A cysteine in a loop of the target, a bacterial 2Fe-2S ferredoxin-type domain-containing protein, lies against the first helix of a 70-residue minibinder. The binder's second helix meets a target helix rich in acidic side chains.

Target sequence: MSRLTIVSVDGAAVDLDVADGMSVMKAAVNNRVRGIVGECGGGMQCSTCHVYVDEANTIALPPISEDEEEMLEATAAPRTAHSRLSCQLRCSAATDGLLVHAPATQF

Starting binder: GEEERRKEKRAFLATLRNILRKFKEAKDDPEGRRRYRRVARRLGRFNADVLADPEMRRRFDEAMRIIENQ

In silico complex, binder last:
Amino acid sequence: MSRLTIVSVDGAAVDLDVADGMSVMKAAVNNRVRGIVGECGGGMQCSTCHVYVDEANTIALPPISEDEEEMLEATAAPRTAHSRLSCQLRCSAATDGLLVHAPATQF
Amino acid sequence: GEEERRKEKRAFLATLRNILRKFKEAKDDPEGRRRYRRVARRLGRFNADVLADPEMRRRFDEAMRIIENQ
């Protein structure tokens, strides 16, 4: 289990305890967190799971793959240096305390 | 399951709409348009299961006609 915090666009924070191996997207959808929509199954088949990793983040995350780089161009909200597709972020002991922000829209 | 398939189709259509919108907004940006064409082609390659549905194929093909020919 690891702690994940998702901040919605209105500033409300949701703290989740997430099973190892579960993606941030899956955790958000399973817990009905507002602002994360995609159910792409982790294959980068959509861009509706866009999140911003917190600017103060110190957790080492996997590098953005070429496929994720391309799909991040299809997000409805602006891409920043902190953008990831949350289906590509898996929770584990290494991501304990991860903080991400939902964008204003996924459409 | 059937519910998961519906969610995949919804996500696919939302992503396709975003690409098409960004492509249209990039009318004076040839590099941007090349980028969005690449992204749209990738979307099709990685959603073969979704595109087995004739309605999804029809919507994808309609968007691709716009993206590839403008």

All structures and effects on binding here are computed predictions, and none is measured. Each variant is built on the running best, initially the starting binder, and every change is to the binder.

Is A11I together with R42E worth making? Probably not; binding is predicted to fall. A11 rests on the target's C46, while R42 forms a salt bridge with target D67 and a hydrogen bond to the M44 backbone. The variant cannot be placed reliably. Glutamate may be repelled by the acidic helix, and isoleucine may crowd the cysteine.

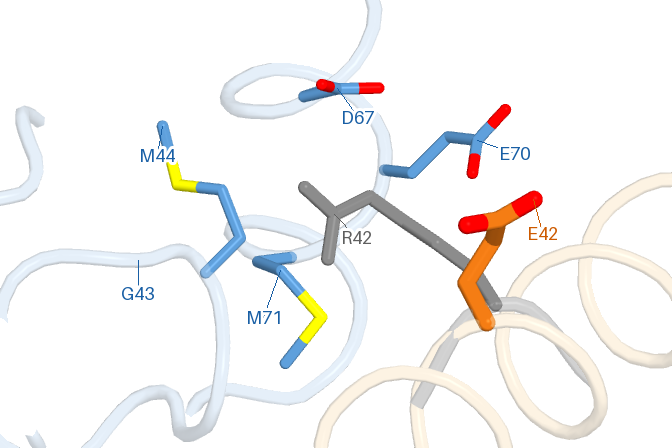
R42E beside target M44, D67, E70 and M71, with the old side chain gray, the new one orange and target residues blue. Only one of the repeated predictions is pictured each time, with dashes for its possible hydrogen bonds; the text goes by what most predictions agree on, which may be fewer bonds.

In what direction, if any, would K7R, A14V and R21F move binding? It is predicted to stay put. R7 lies more fully against target E39, and V14 reaches target T48 as well as F107, but F21 gives up a faint touch on target A76. The added packing brings no clear benefit, so the starting binder remains the running best.

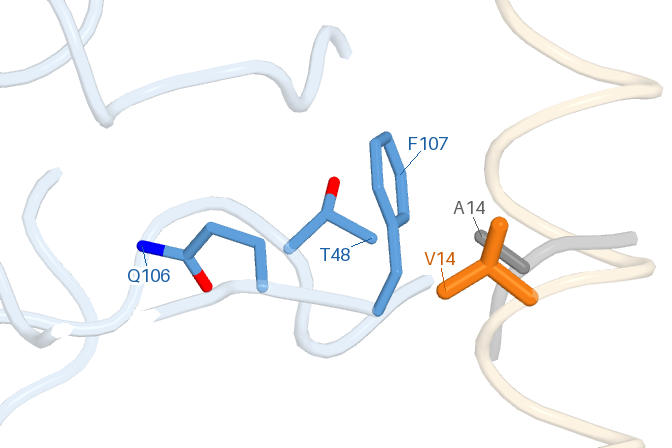
A14V with target T48, Q106 and F107.

If the running best acquired K7N, A11T and V39H, which way would binding move? Downward, the prediction says. Beforehand, K7 grazes target E39, A11 sits against target C46, and V39 leans on target E70. No dependable pose emerges afterward. Larger, more polar side chains may fit poorly at the two packed positions, though neither change is tested alone.

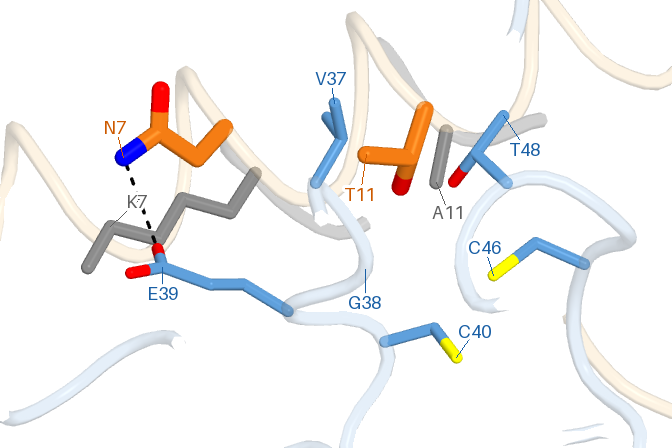
A11T and K7N near target E39, C40, C46 and T48.

What is the verdict on E8N, R17W and N18F? Detrimental to predicted binding. On the first helix, E8 only brushes target E39, R17 lies on target F107, and N18 hydrogen-bonds to the backbone of target A74. Phenylalanine's side chain cannot make that bond, a plausible cost, but the new contacts are too uncertain to read.

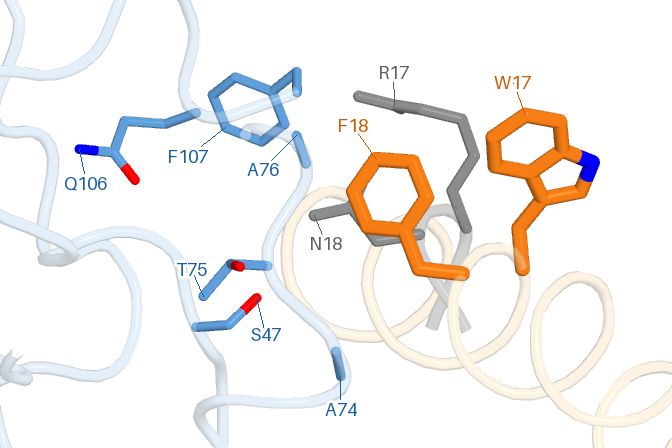
N18F and R17W with target A74, A76 and F107.

Does A11G make binding stronger or weaker? Stronger, as modelled, and this variant becomes the running best. Without its methyl group, position 11 only skims the target's C46 and E39, while the neighboring binder residue R10 gains packing against E39. Glycine usually costs helix stability, but here the missing side chain may let the helix settle better against the target loop.

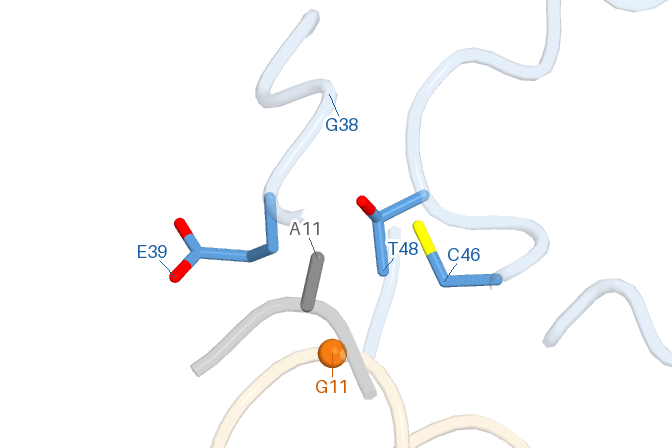
A11G beside target G38, E39, C46 and T48.

Would you call T15I, K22L and R42W a gain or a loss? Seemingly a large loss in computed binding, with no trustworthy pose. T15 hydrogen-bonds to the target backbone at S47, K22 does so at E73 and T75, and R42 pairs with target D67 and E70. Hydrophobic replacements probably strip these polar anchors from both helices at once.

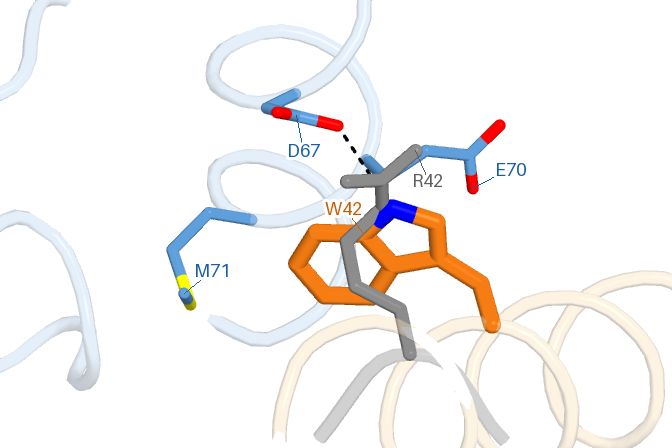
R42W facing target D67, E70 and M71.

Is Y36W worth a try? Probably not; binding is predicted to fall sharply. Y36, on the second helix, makes only glancing contact with target E73, and the tryptophan variant finds no convincing placement. So slight a contact does not explain the drop, although the larger ring might disturb the interface or the binder's own packing.

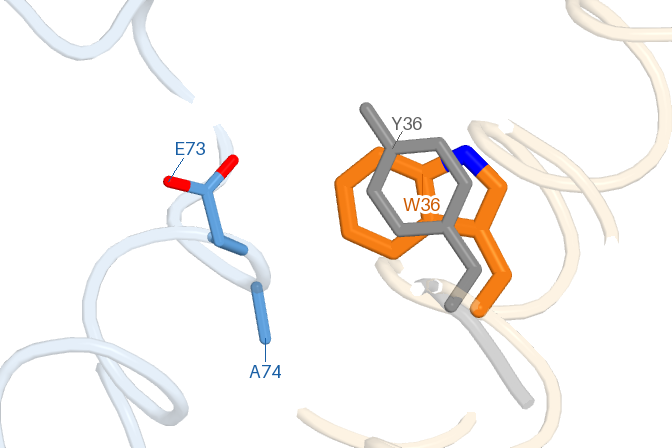
Y36W near target E73 and A74.

Where would T15Q, K22W and V39N take binding? Far downward, by prediction. T15 and K22 both hydrogen-bond to the target backbone, and V39 rests on target E70. What their replacements touch is unresolved. Glutamine is polar but may be too long for threonine's place beside target C46, and tryptophan lacks lysine's flexible, charged tip.

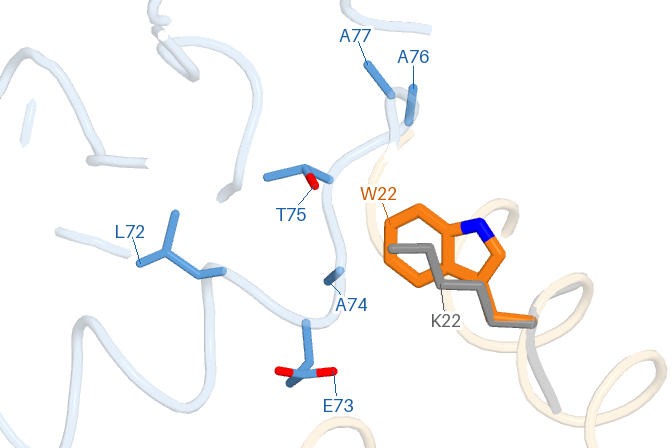
K22W, with the variant laid onto the earlier design's pose, near target E73, A74 and T75.

Suppose the running best takes on R10F, R42Y and L43K: what happens to binding? A steep decline is expected. The changes remove the charges behind R10's salt bridge to target E39 and R42's to target D67 and E70. They also put a charge where L43 lightly meets target Q45 and M71. Any of these could matter, and no reliable pose separates them.

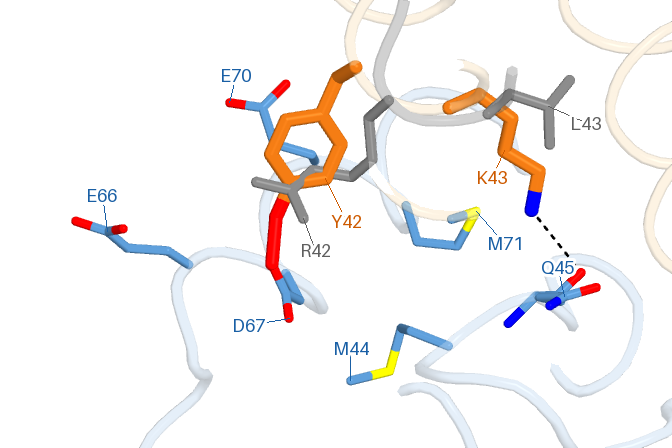
R42Y and L43K with target Q45, D67, E70 and M71.

The verdict on K7R, R42L and F46R? Highly beneficial to predicted binding, and all three are carried forward. L42 gives up arginine's salt bridges and packs against target D67, E70 and M71. R46 takes over the bridge to D67, keeps its own backbone bond to target Q45, and adds hydrogen bonds to the target backbone at G43 and M44. Binder R38 also pairs with E70, while R7 still only grazes target E39. The gain may come from dividing the work, with packing at 42 and polar bonds at 46.

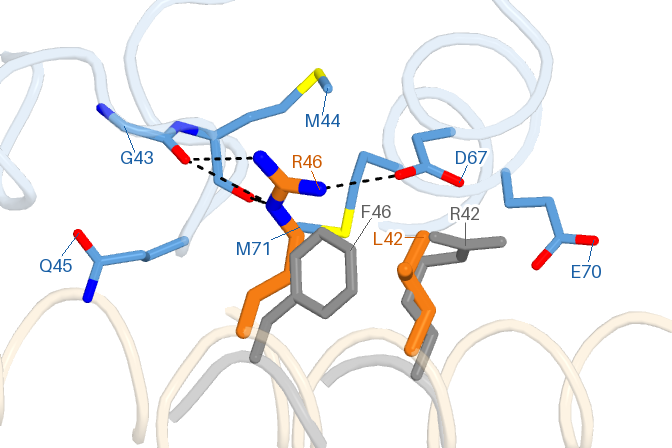
F46R and R42L among target G43, M44, Q45, D67, E70 and M71.

Which word fits binding with R38Y, V39S and L43V, stronger or weaker? Much weaker, as computed. Y38 lies on target E70 without the former salt bridge, S39 hydrogen-bonds to that glutamate where valine packed, and V43 meets target M71. Binder R35 also loses its packing on target E73. The new hydrogen bonds may not repay the lost charge pairing and the cost of taking polar groups out of water.

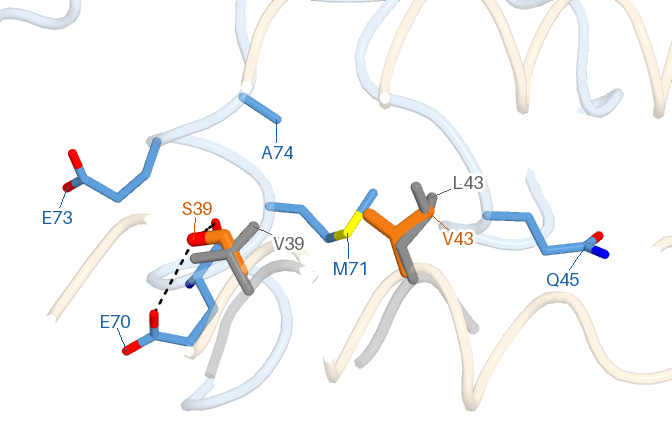
V39S and L43V beside target Q45, E70 and M71.

Do F12L, K22F and L43M amount to a gain or a loss? A heavy loss is predicted, and the binder's placement becomes uncertain. F12 has only marginal contact with target C46, as does L43 with target Q45 and M71. Losing K22's hydrogen bonds to the target backbone is a likely cause, though the other changes could disturb the binder's core.

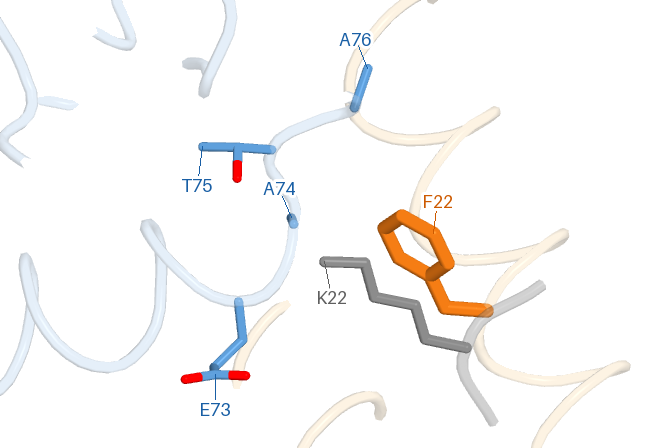
K22F with target E73, A74, T75 and A76.

Are Y36L and V39A worth making together? Probably, yes. A gain in binding is predicted, and both join the running best. L36 packs against target E73, which tyrosine hardly reached, while A39 eases away from target E70. Binder R45 replaces R38 as the salt-bridge partner of E70, and T15 gains a hydrogen bond to target S47, although R46 loses its bond to target M44. Smaller side chains may let the second helix seat more comfortably.

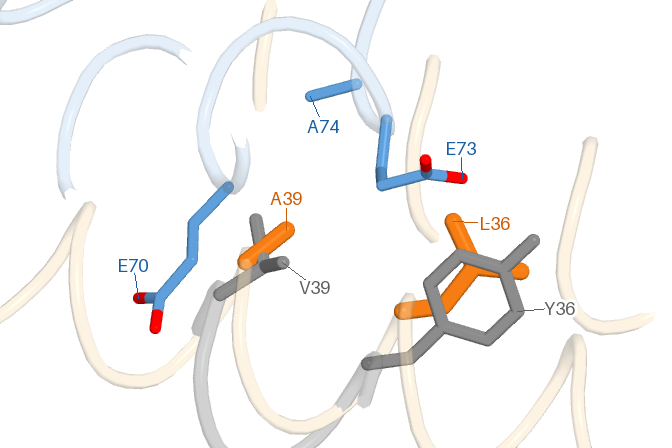
V39A and Y36L facing target E70, E73 and A74.

In what direction, if any, would R21N and A39R push binding? Steeply downward, in the prediction. R21 now hydrogen-bonds to the backbone of target A76, and A39 lightly touches target E70, E73 and A74. The variant has no well-defined pose, but asparagine may be too short for the first role and arginine too bulky for the second, even beside acidic residues.

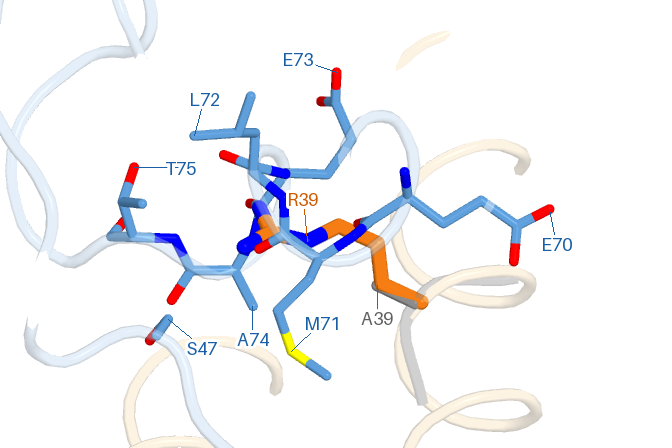
A39R, with the variant laid onto the earlier design's pose, near target E70, E73 and A74.

If R46K and E62R were added, where would binding go? Most likely down, as modelled. K46 keeps the salt bridge to target D67 and the contacts with Q45, but loses the hydrogen bond to target G43 and the packing on M44. Binder position 62 has no steady target contact either way. This suggests that arginine's broad guanidinium group offers more at 46 than charge alone.

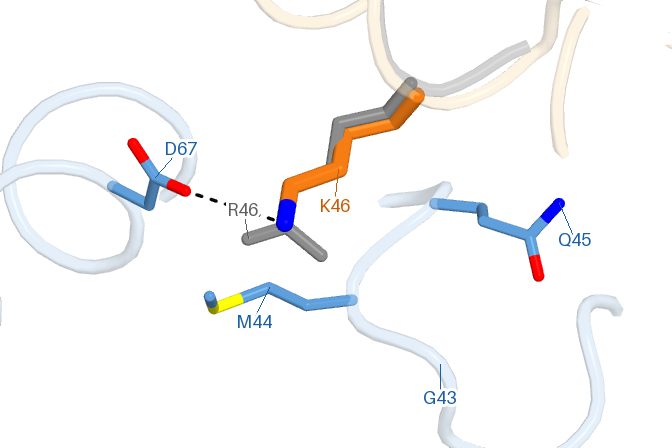
R46K with target G43, M44, Q45 and D67.

What is the verdict on A39L alone? Strongly detrimental to computed binding. Leucine presses on target E70, E73 and A74, which alanine only skimmed. On the binder's other helix, R10 loses its salt bridge to target E39, and E4 comes near that like charge while pairing with target K26. The extra bulk seems to shift the whole binder, so more local contact need not mean a better interface.

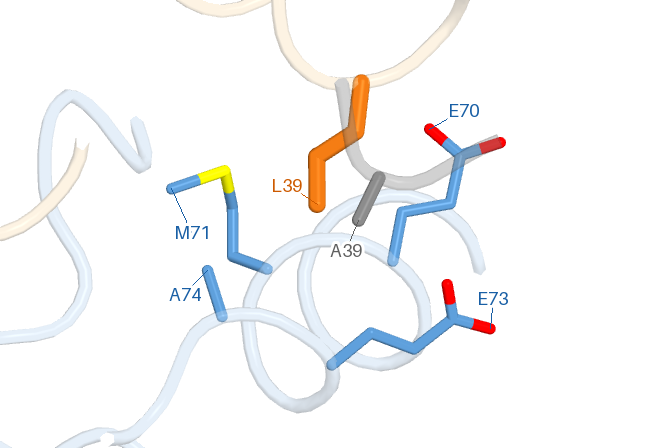
A39L beside target E70, M71, E73 and A74.

Stronger or weaker with R7K, R38S and N47D? Far weaker, by prediction. K7 packs against target E39 and S38 still meets target E70, but D47 loses asparagine's hydrogen bonds to target Q45. Binder L42 and R45 also lose their hold on E70. Aspartate's side chain cannot donate a hydrogen bond, which may explain part of the fall.

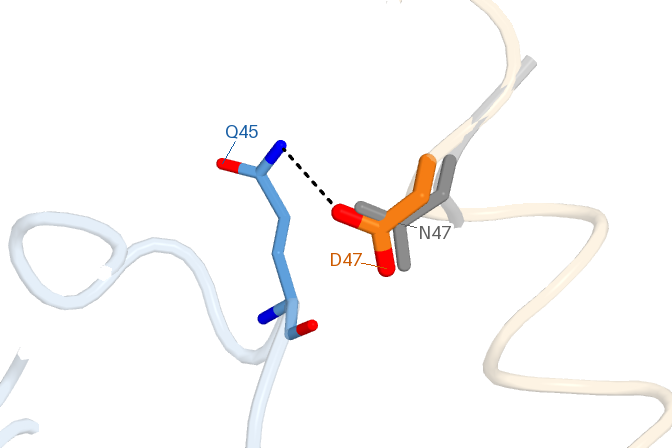
N47D next to target Q45.

Would you judge E4R, E8L and E25A a gain or a loss? Seemingly a gain in predicted binding, and the running best adopts all three. L8 packs against target C40, whereas glutamate only brushed target E39 and Q45. Positions 4 and 25 make no steady target contact before or after. Both the new hydrophobic contact and the removal of negative charge near an acidic site may contribute.

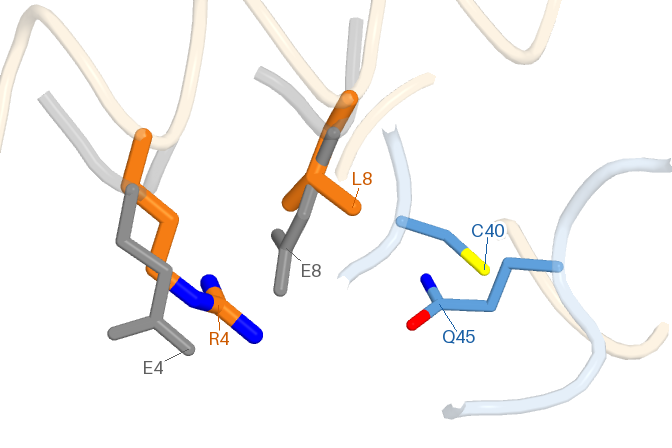
E8L and E4R with target C40 and Q45.

Is R38M worth it? Not for binding; no real difference is expected, and the change is left out. Methionine lies against target E70 as arginine does. With binder R45 supplying the salt bridge, position 38 seems to contribute mainly packing, which either long side chain can provide.

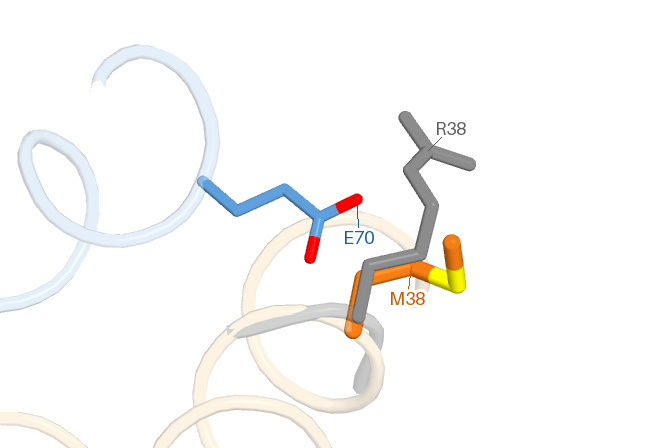
R38M beside target E70.

The best design overall carries E4R, K7R, E8L, A11G, E25A, Y36L, V39A, R42L and F46R. It is predicted to bind far better than the starting binder, with a confidently modelled interface.

Final binder: GEERRRRLKRGFLATLRNILRKFKAAKDDPEGRRRLRRAARLLGRRNADVLADPEMRRRFDEAMRIIENQ

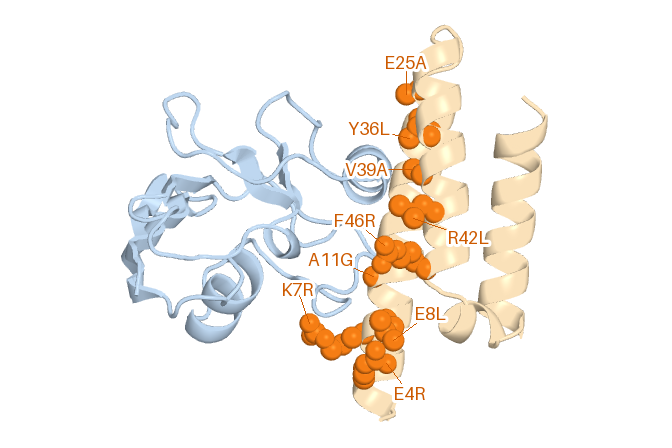
The whole final complex, with the target pale blue, the binder pale orange and side chains that differ from the start as orange spheres.

On the binder's first helix, the predictions favor glycine at 11, near the target's C46, along with leucine at 8 against C40 and arginines at 7 and 10 paired with E39. Binder A14 rests on target F107. The binder's T15, N18, R21 and K22, with N47 in the loop after the second helix, hydrogen-bond to the target backbone and appear to need donors of the proper reach.

On the second helix, the favored arrangement is leucine at 36 and 42 and alanine at 39, with arginines at 35, 45 and 46 meeting the target's E73, E70 and D67. Arginine appears to suit 46 better than lysine because it also reaches the target's loop backbone, while 38 tolerates methionine. The predictions argue against bulk at 11 or 39, tryptophan at 36, and, on the less direct evidence of combined changes, acidic residues at 42 or 47 and hydrophobic replacements for the donors at 15, 18 and 22.